Binder design against a Planomonospora methyltransferase: worked variants

The target is a methyltransferase from Planomonospora, and the sequence shown may be one domain of it.

Target sequence: MTPDPVSAPPLEAELARAWLRRWDARQERYVADREGRFTVIGDVLVHALAGCARPFVLDLGCGPGSLSVRVAGRLPSAQVVGVDSDPLLLALARGACPRAVRFVEADLRLPGWSALLVRGYRRAARMLRRTCVSSPVR
Starting binder sequence: PPKISAIVIRLKLSPSSYTFLVVIGPDDDDDDDDDEDERAVASILDSVDPLISASAASNDDDDMSTSFYSA

Backbone model:
């Protein structure tokens, strides 16, 4: 049995990260100060969420995970979920990002995407409550 | 009483489309009713859906905007 090229297994992490670096470099040519946008977003989130133990972060239209990986790096306790309609880009994102970052295939132009993501929030909230309840201090 | 707050950032990270970053933080009262929290999250996400649709239809040159929500 041979997988077709579109549905190939996820890339190894080093290869996926190399692809993402090349993708980021290419996009920089077309999006003004793109790396600066990541810095500003990270600074804003770190400041705005300083008192929040486990924020829930949705990267809608995540592509190969450029923003998701950076958010996960700046907010290591965040529950990050990336959403995109392109399964090839999501395969790259899953390879490039930490395993804790989740990726959902959905078309944001179609109805129903928010219901899928609310279900994901329910699972994350349950895990957060279990963590708080089982705190070692108490 | 519990409240959920959200930050919604719309930005371009590729020339052809917008990315929407939605950040939802649980409030300081995290022992509250999961069903009410779920409804608040659903309300926030329903508020984002029209922004996605409007951006897809727009020739807007505005590359980044931020909105804040409180449930």
């Amino acid at each position: 049995m041979t997988p077709d090229p579109v549905s190939a297994p996820p890339l190894e992490a080093e290869l996926a990260r190399a692809w993402l670096r090349r993708w980021d470099a290419r996009q920089e040519r077309y999006v003004a100060d793109r790396e600066g946008r990541f810095t500003v977003i990270g600074d804003v989130l770190v400041h705005a969420l300083a008192g929040c133990a486990r924020p829930f972060v949705l990267d809608l239209g995540c592509g190969p995970g450029s923003l998701s990986v950076r958010v996960a790096g700046r907010l290591p306790s965040a529950q990050v979920v990336g959403v995109d309609s392109d399964p090839l880009l999501l395969a790259l994102a899953r390879g490039a990002c930490p395993r804790a970052v989740r990726f959902v295939e959905a078309d944001l132009r179609l109805p129903g995407w928010s219901a899928l993501l609310v279900r994901g929030y329910r699972r994350a909230a349950r895990m957060l409550r279990r963590t708080c309840v089982s705190s070692p201090v108490r | 009483p519990p409240k959920i707050s959200a930050i919604v950032i719309r930005l371009k990270l590729s020339p052809s489309s917008y990315t929407f970053l939605v950040v939802i933080g649980p409030d300081d009262d995290d022992d509250d009713d999961d069903d009410e929290d779920e409804r608040a999250v659903a309300s926030i996400l329903d508020s984002v859906d029209p922004l996605i649709s409007a951006s897809a239809a727009s020739n807007d040159d505005d590359d980044m905007s931020t909105s804040f929500y409180s449930a």

Nothing here was measured in a laboratory: every structure and every effect on binding is a computed prediction.

Q: The first variant carries P26D + D30I. In the starting design, binder P26, on strand 2, rests against target C52, while binder D30, in a loop, only grazes target R129. How does the pair compare with the starting design?

A: It ranks about level, so the starting design remains the current lead. D26 now has only a slight touch on C52, while I30 settles against target L128. One contact fades as another forms, which may be why the prediction hardly moves.

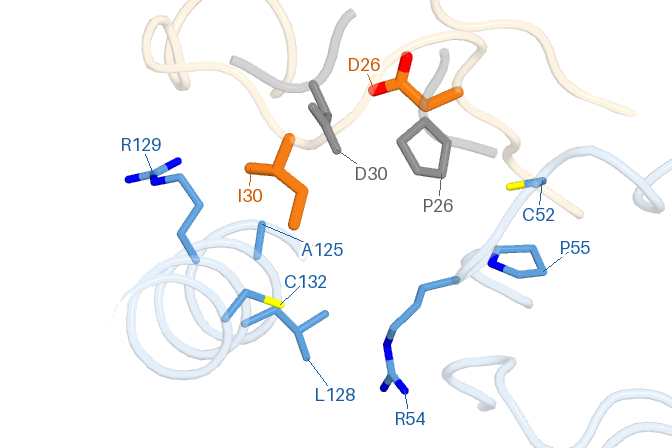
P26D + D30I, with the old side chains in gray, the new ones in orange and target residues including C52, L128 and R129 in blue. The close-ups each come from a single predicted structure, whose polar contacts are dashed; the text counts only contacts that most of the models share.

Q: The next variant is V22G + V23N + P26V, all on strand 2. Binder V22 pairs backbone to backbone with target L58 and also packs against it. V23 sits among target L45, L49 and V57, and P26 lies on C52. What follows?

A: This is a far poorer predicted binder, and the current lead stays. The model no longer places the binder with confidence, so there are no new contacts to read. A likely reason is the loss of nonpolar side chains: glycine has none, and asparagine is polar where V23 met greasy residues.

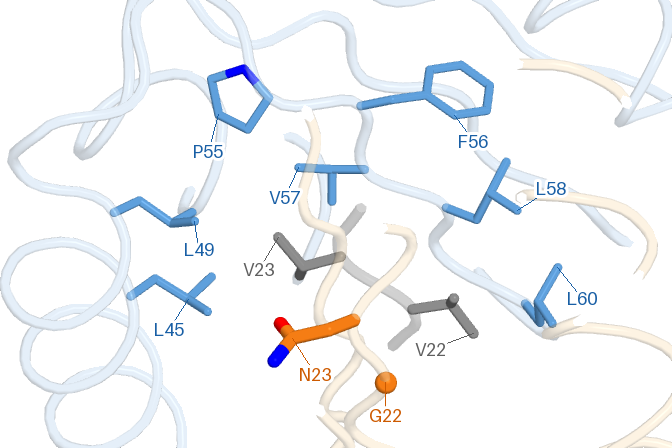
V22G + V23N, laid onto the earlier design's pose, near target L45, L49, V57 and L58.

Q: Now take L11Y + L21E + D32N. Binder L11, on strand 1, packs on target I41. L21, on strand 2, packs on target V57, D59 and L67. D32 is in a loop with no steady partner. Better or worse?

A: The variant is predicted to bind much more weakly, and the current lead is unchanged. Confidence in the binding pose disappears. L21E probably contributes, since it puts a negative charge beside nonpolar V57 and L67 and the like-charged D59, but the three mutations were not separated.

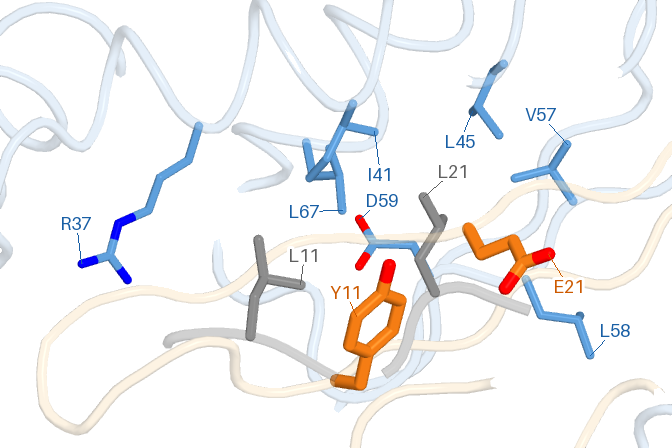
L11Y + L21E, laid onto the earlier design's pose, near target I41, V57, D59 and L67.

Q: Consider I4S + L13I + I24R. Binder I4, on strand 1, lightly touches target Y121. L13, in a loop, gives a backbone H-bond to target R34 and packs on F38 and L67. I24, on strand 2, pairs with the backbone of target F56 and packs on its side chain. Can these positions take the changes?

A: Together they are computed to be strongly unfavorable, and the current lead holds. No trustworthy placement of the binder remains. One plausible cause is I24R, which swaps a nonpolar partner of F56 for a charged one, though the other two mutations may share the blame.

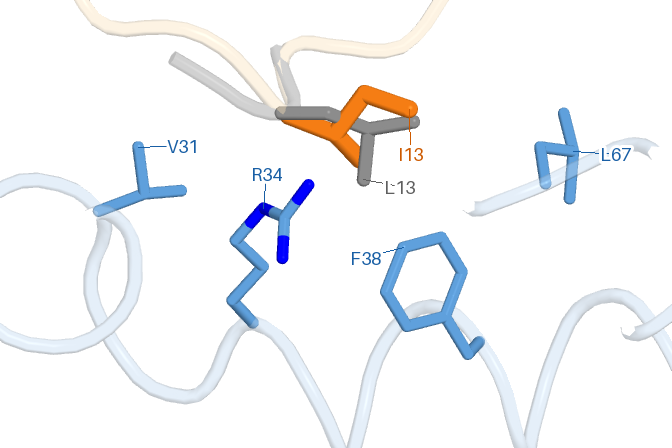
L13I, near target V31, R34, F38 and L67.

Q: Another variant combines L21E + I24L + M64K. Binder L21 covers target V57, D59 and L67, I24 pairs with and packs on F56, and M64, on strand 3, lies against target R37. What is the effect?

A: The variant ranks far lower, leaving the current lead in place, and again the predicted pose cannot be relied on. Two of the changes bring in unfavorable charge: E21 faces nonpolar residues and an acid, and K64 would put a positive charge near the positive R37. Which matters more is unknown.

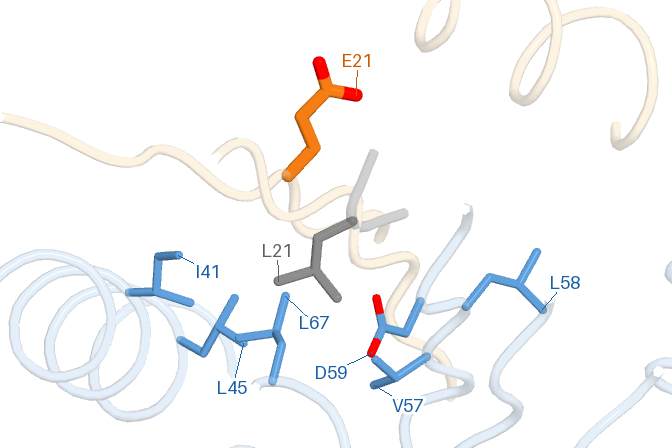
L21E, laid onto the earlier design's pose, near target V57, D59 and L67.

Q: The next pair is D37N + E38A, on helix 1. Binder D37 only brushes target Y121. Binder E38 packs on target V118 and R122 and forms a salt bridge with R122. Does the pair help or hurt?

A: It is a better predicted binder and becomes the current lead, so N37 and A38 are carried forward. N37 still brushes Y121. A38 keeps its packing on R122 but loses the salt bridge and the V118 contact. The contacts therefore do not explain the gain, and neither mutation can claim it alone.

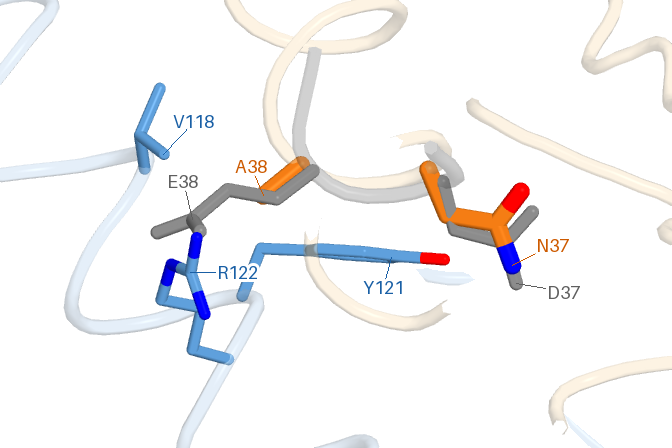
D37N + E38A, near target V118, Y121 and R122.

Q: What happens with V22L + L45H? Binder V22, on strand 2, pairs with and packs on target L58. Binder L45, on helix 1, packs on target L58, W113 and S114.

A: The modelled interaction gets weaker, and the current lead stays. L22 keeps both the pairing and the packing, but H45 makes only light contact with G112, W113 and S114. The whole pose shifts, and A38 comes away from R122 while I24 gains A124. Histidine is more polar than leucine, which may suit this nonpolar spot less well.

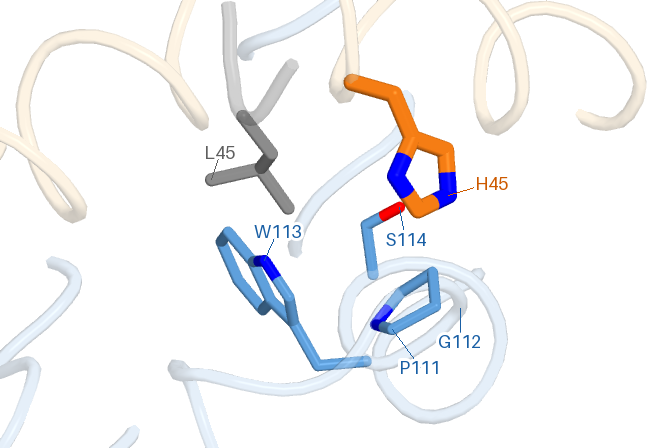
L45H, with the old binder laid onto the new pose, near target G112, W113 and S114.

Q: Here the mutations are P15I + L45E + D49E. Binder P15, in a loop, packs on target Y30. On helix 1, L45 packs on L58, W113 and S114, and D49 packs on W113. How does the variant fare?

A: It ranks far lower than the current lead, which is kept. The binder's position can no longer be predicted with confidence. L45E is a reasonable suspect because it sets a charge against L58 and W113, but the trio does not isolate it.

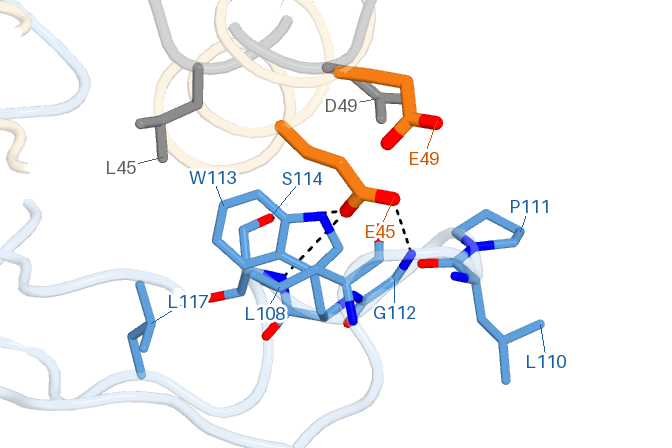
L45E + D49E, near target L108, W113, S114 and L117.

Q: Try I7A + F20I + L21N. Binder I7, on strand 1, barely reaches target A48. On strand 2, F20 pairs with and packs on target L60, and L21 packs on V57, D59 and L67. Is the interface kept?

A: Not in the model: this is a far poorer predicted binder, with no dependable pose, and the current lead stands. L21N puts a polar side chain where a greasy one met V57 and L67, which is probably unfavorable. I7A and F20I also remove nonpolar bulk.

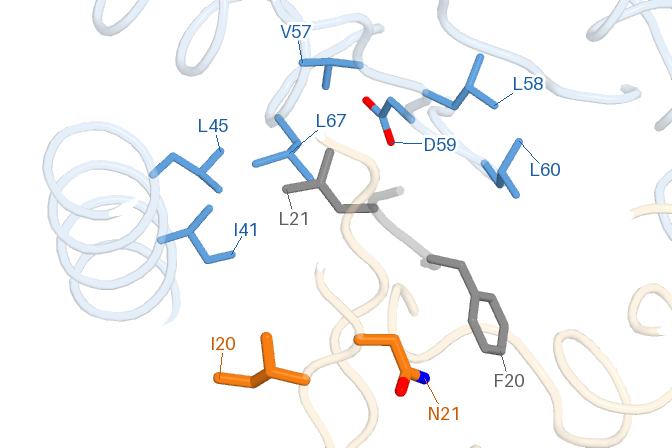
F20I + L21N, laid onto the earlier design's pose, near target V57, D59, L60 and L67.

Q: The variant S53K + D63E changes two binder residues without steady target contacts, S53 on helix 1 and D63 in a loop. Does either find a use?

A: The variant is predicted to bind more tightly and becomes the current lead, carrying K53 and E63 forward. The K53 side chain H-bonds to the backbone of target L108 and packs on R109, while E63 still has no steady partner. Elsewhere P26 gains R54 and I52 loses L108. The longer, polar lysine reaching L108 is a likely source of the gain, though the pair was tested together.

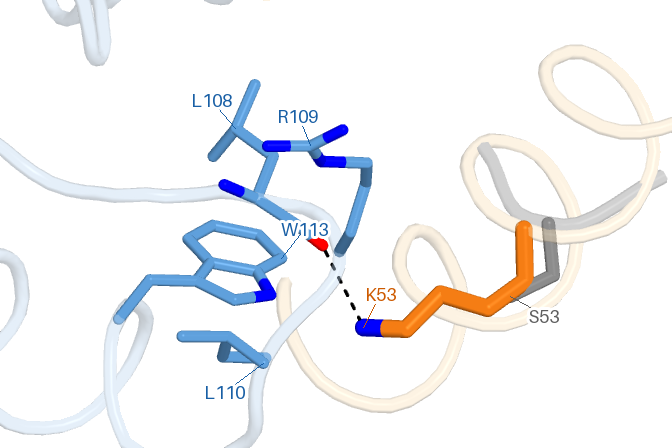
S53K, near target L108, R109, L110 and W113.

Q: What of F20W + A38G? Binder F20, on strand 2, pairs with and packs on target L60, while A38, on helix 1, packs on target R122.

A: The pair ranks lower, so the current lead remains. W20 keeps both contacts with L60, but G38 only skims V118, Y121 and R122. I9 gains I41, yet L21 loses D59, P26 loses R54 and the salt bridge from D62 to R37 breaks. The weaker prediction fits these scattered losses, without showing which mutation causes them.

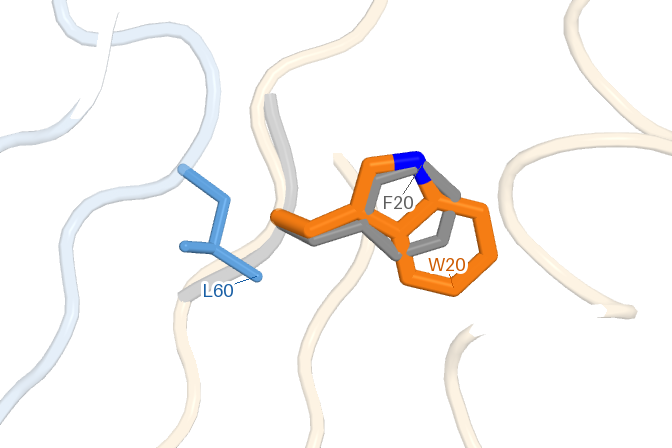
F20W, near target L60.

Q: Now I24L + G25M + E63P. Binder I24, on strand 2, pairs with and packs on target F56. Its neighbor G25 only grazes C52, and E63, in a loop, has no steady contact. What changes?

A: This is a better predicted binder and the new current lead, with L24, M25 and P63 retained. L24 keeps the F56 contacts, M25 packs on L49 and C52, and P63 lightly touches R37. I9 gains I41, V22 gains L60 and M64 gains V40, while P26 leaves C52 and R54 and D62 loses its salt bridge with R37. Methionine offers a nonpolar side chain where glycine had none, a plausible part of the gain.

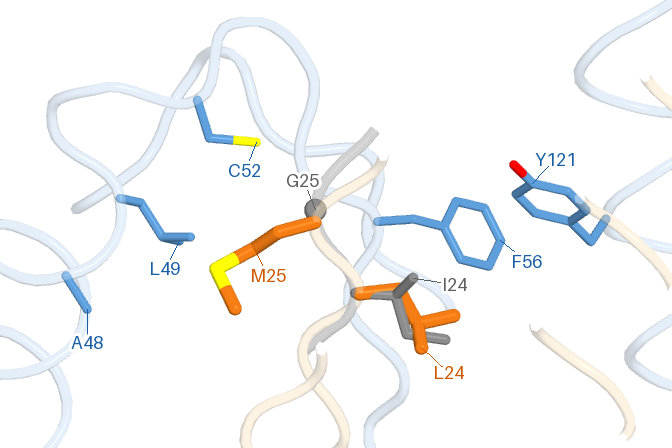
I24L + G25M, near target L49, C52 and F56.

Q: The following variant is P15M + V23E. Binder P15, in a loop, packs on target Y30, and V23, on strand 2, packs on L45, L49 and V57. Are these tolerated?

A: They are computed to be highly unfavorable together, and the current lead stays. The model loses its grip on where the binder sits. V23E places a charge among three nonpolar target residues, which likely hurts, but the share due to P15M is unknown.

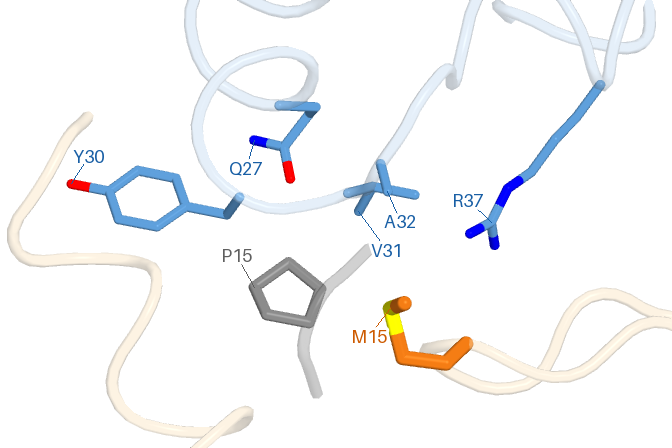
P15M, laid onto the earlier design's pose, near target Q27, Y30 and R37.

Q: Next comes L11A + D28E + L45I. Binder L11, on strand 1, packs on target I41. D28, in a loop, has no steady contact. L45, on helix 1, packs on L58, W113 and S114. Does the balance improve?

A: No, the variant ranks lower and the current lead is kept. A11 only skims I41, and I45 holds W113 and S114 but loses L58. E28 does gain a side-chain H-bond to the backbone of A53, and L13 gains R37, while V22 loses L60. Reduced nonpolar contact at positions 11 and 45 may outweigh the new H-bond.

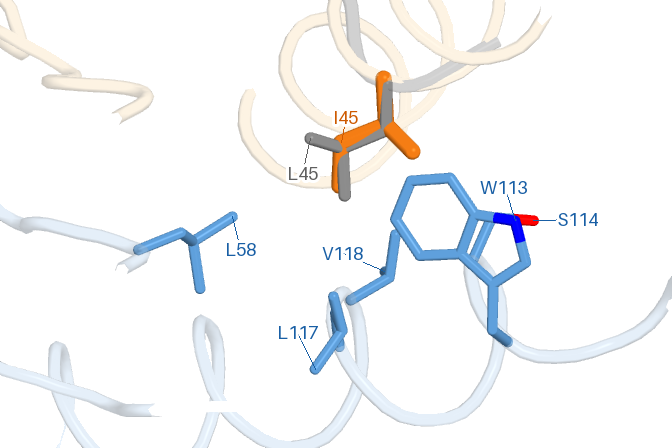
L45I, near target L58, W113 and S114.

Q: Consider V22Y + L45V + M64V. Binder V22, on strand 2, pairs with target L58 and packs on L58 and L60. L45, on helix 1, packs on L58, W113 and S114, and M64, on strand 3, packs on R37, V40 and I41. Do the new side chains serve as well?

A: The variant is predicted to bind far more weakly, and the current lead does not change. Y22 keeps every V22 contact, but V45 retains only W113 and V64 has no steady contact. N37 gains Y121, while D49 loses W113 and K53 loses its H-bond to L108. The smaller valines at 45 and 64 probably reach less of the target.

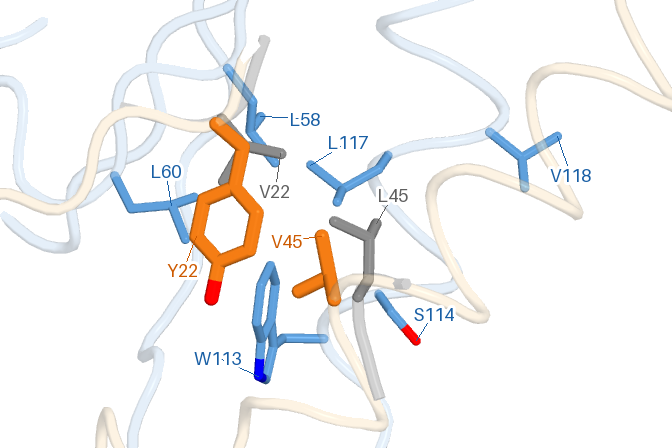
V22Y + L45V, near target L58, L60, W113 and S114.

Q: The next variant is D27N + D34L + S67Y. Binder D27 is in a loop, D34 on helix 1 and S67 on strand 3, and none has a steady contact in the current lead. Is there anything to gain?

A: The modelled interaction gets stronger, and this variant becomes the current lead, carrying N27, L34 and Y67. L34 packs on target R126 and L21 gains V71, while N27 and Y67 still touch nothing steadily. Leucine may gain by resting against the nonpolar part of the arginine side chain, though D34L was not tested alone.

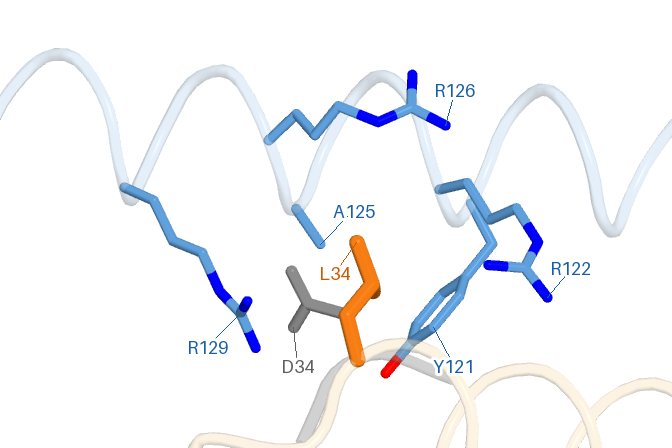
D34L, near target Y121, R122, R126 and R129.

Q: What does L24Y + I52E + K53R do? Binder L24, on strand 2, pairs with and packs on target F56. On helix 1, I52 packs on W113, and K53 H-bonds to the backbone of L108 and packs on R109.

A: It is a much poorer predicted binder, so the current lead stays. Y24 keeps the F56 contacts, and L45 gains L117. But E52 merely grazes L108, and R53 only lightly touches L108 and R109. Replacing nonpolar I52 with a charged residue likely costs the W113 contact, and K53's contacts weaken too.

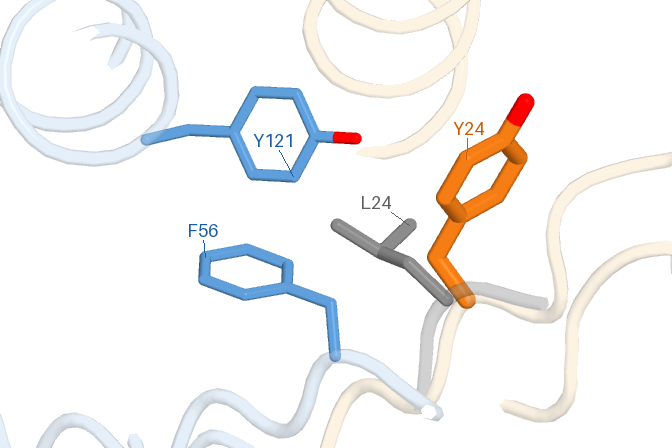
L24Y, near target F56 and Y121.

Q: Finally, Y18W + M25W. Binder Y18, in a loop, barely touches target L60, and M25, on strand 2, packs on L49 and C52. Do larger aromatic rings add anything?

A: The two designs come out about equal, and the current lead is kept. W18 still only brushes L60 and W25 still packs on L49 and C52, though V22 loses its packing on L58. Since the mutated positions keep the same partners, little change is unsurprising.

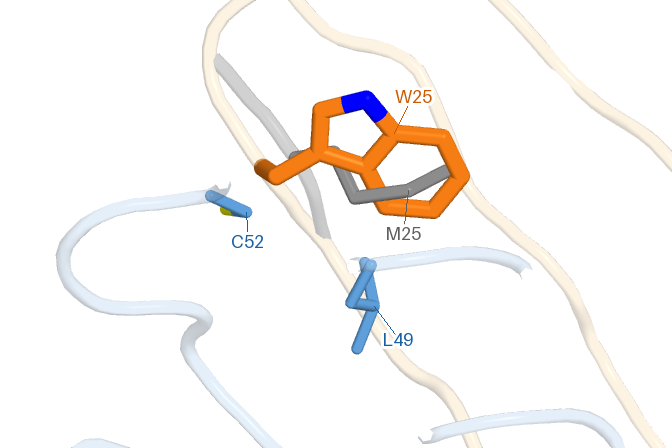
M25W, near target L49 and C52.

The best design is therefore the lead carrying D37N + E38A + S53K + I24L + G25M + D63P + D27N + D34L + S67Y. It ranks far higher than the starting design, and its interface is predicted with confidence.

Best binder sequence: PPKISAIVIRLKLSPSSYTFLVVLMPNDDDDDDLDENARAVASILDSVDPLIKASAASNDDDPMSTYFYSA

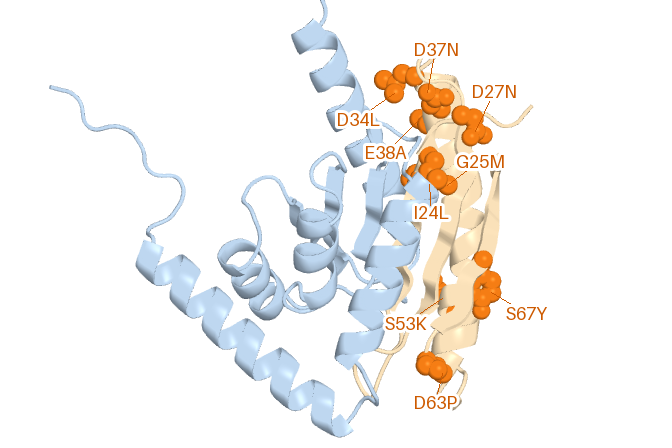
The whole final complex, with the target in pale blue, the binder in pale orange and the side chains that differ from the start as orange spheres.

What does this target want from a binder? The predictions favor a nonpolar strand 2 whose backbone pairs with target F56, L58 and L60. Positions 21 and 23 call for greasy side chains facing V57 and its neighbors: every variant with a charged or amide side chain there fell far behind, although always alongside other mutations. At 24, leucine works beside F56, and at 25 methionine fills space near L49 and C52, with tryptophan about as good when tried with Y18W.

On helix 1, leucine at 45 is the best supported choice, since histidine, glutamate, isoleucine and valine all came in variants that ranked lower. A nonpolar residue at 52 suits W113, and lysine at 53 suits the L108 backbone. Leucine at 34 appears useful near R126, and alanine at 38 is acceptable despite the lost salt bridge.

Around the edges, the predictions favor keeping L11 against I41, P15 against Y30 and M64 against R37, V40 and I41, because no replacement tried there came in a variant that ranked higher. What to avoid is charge set against the nonpolar patches, and trimming of the large nonpolar side chains that cover them. Most mutations were tested in groups, so these remain leanings, not proofs.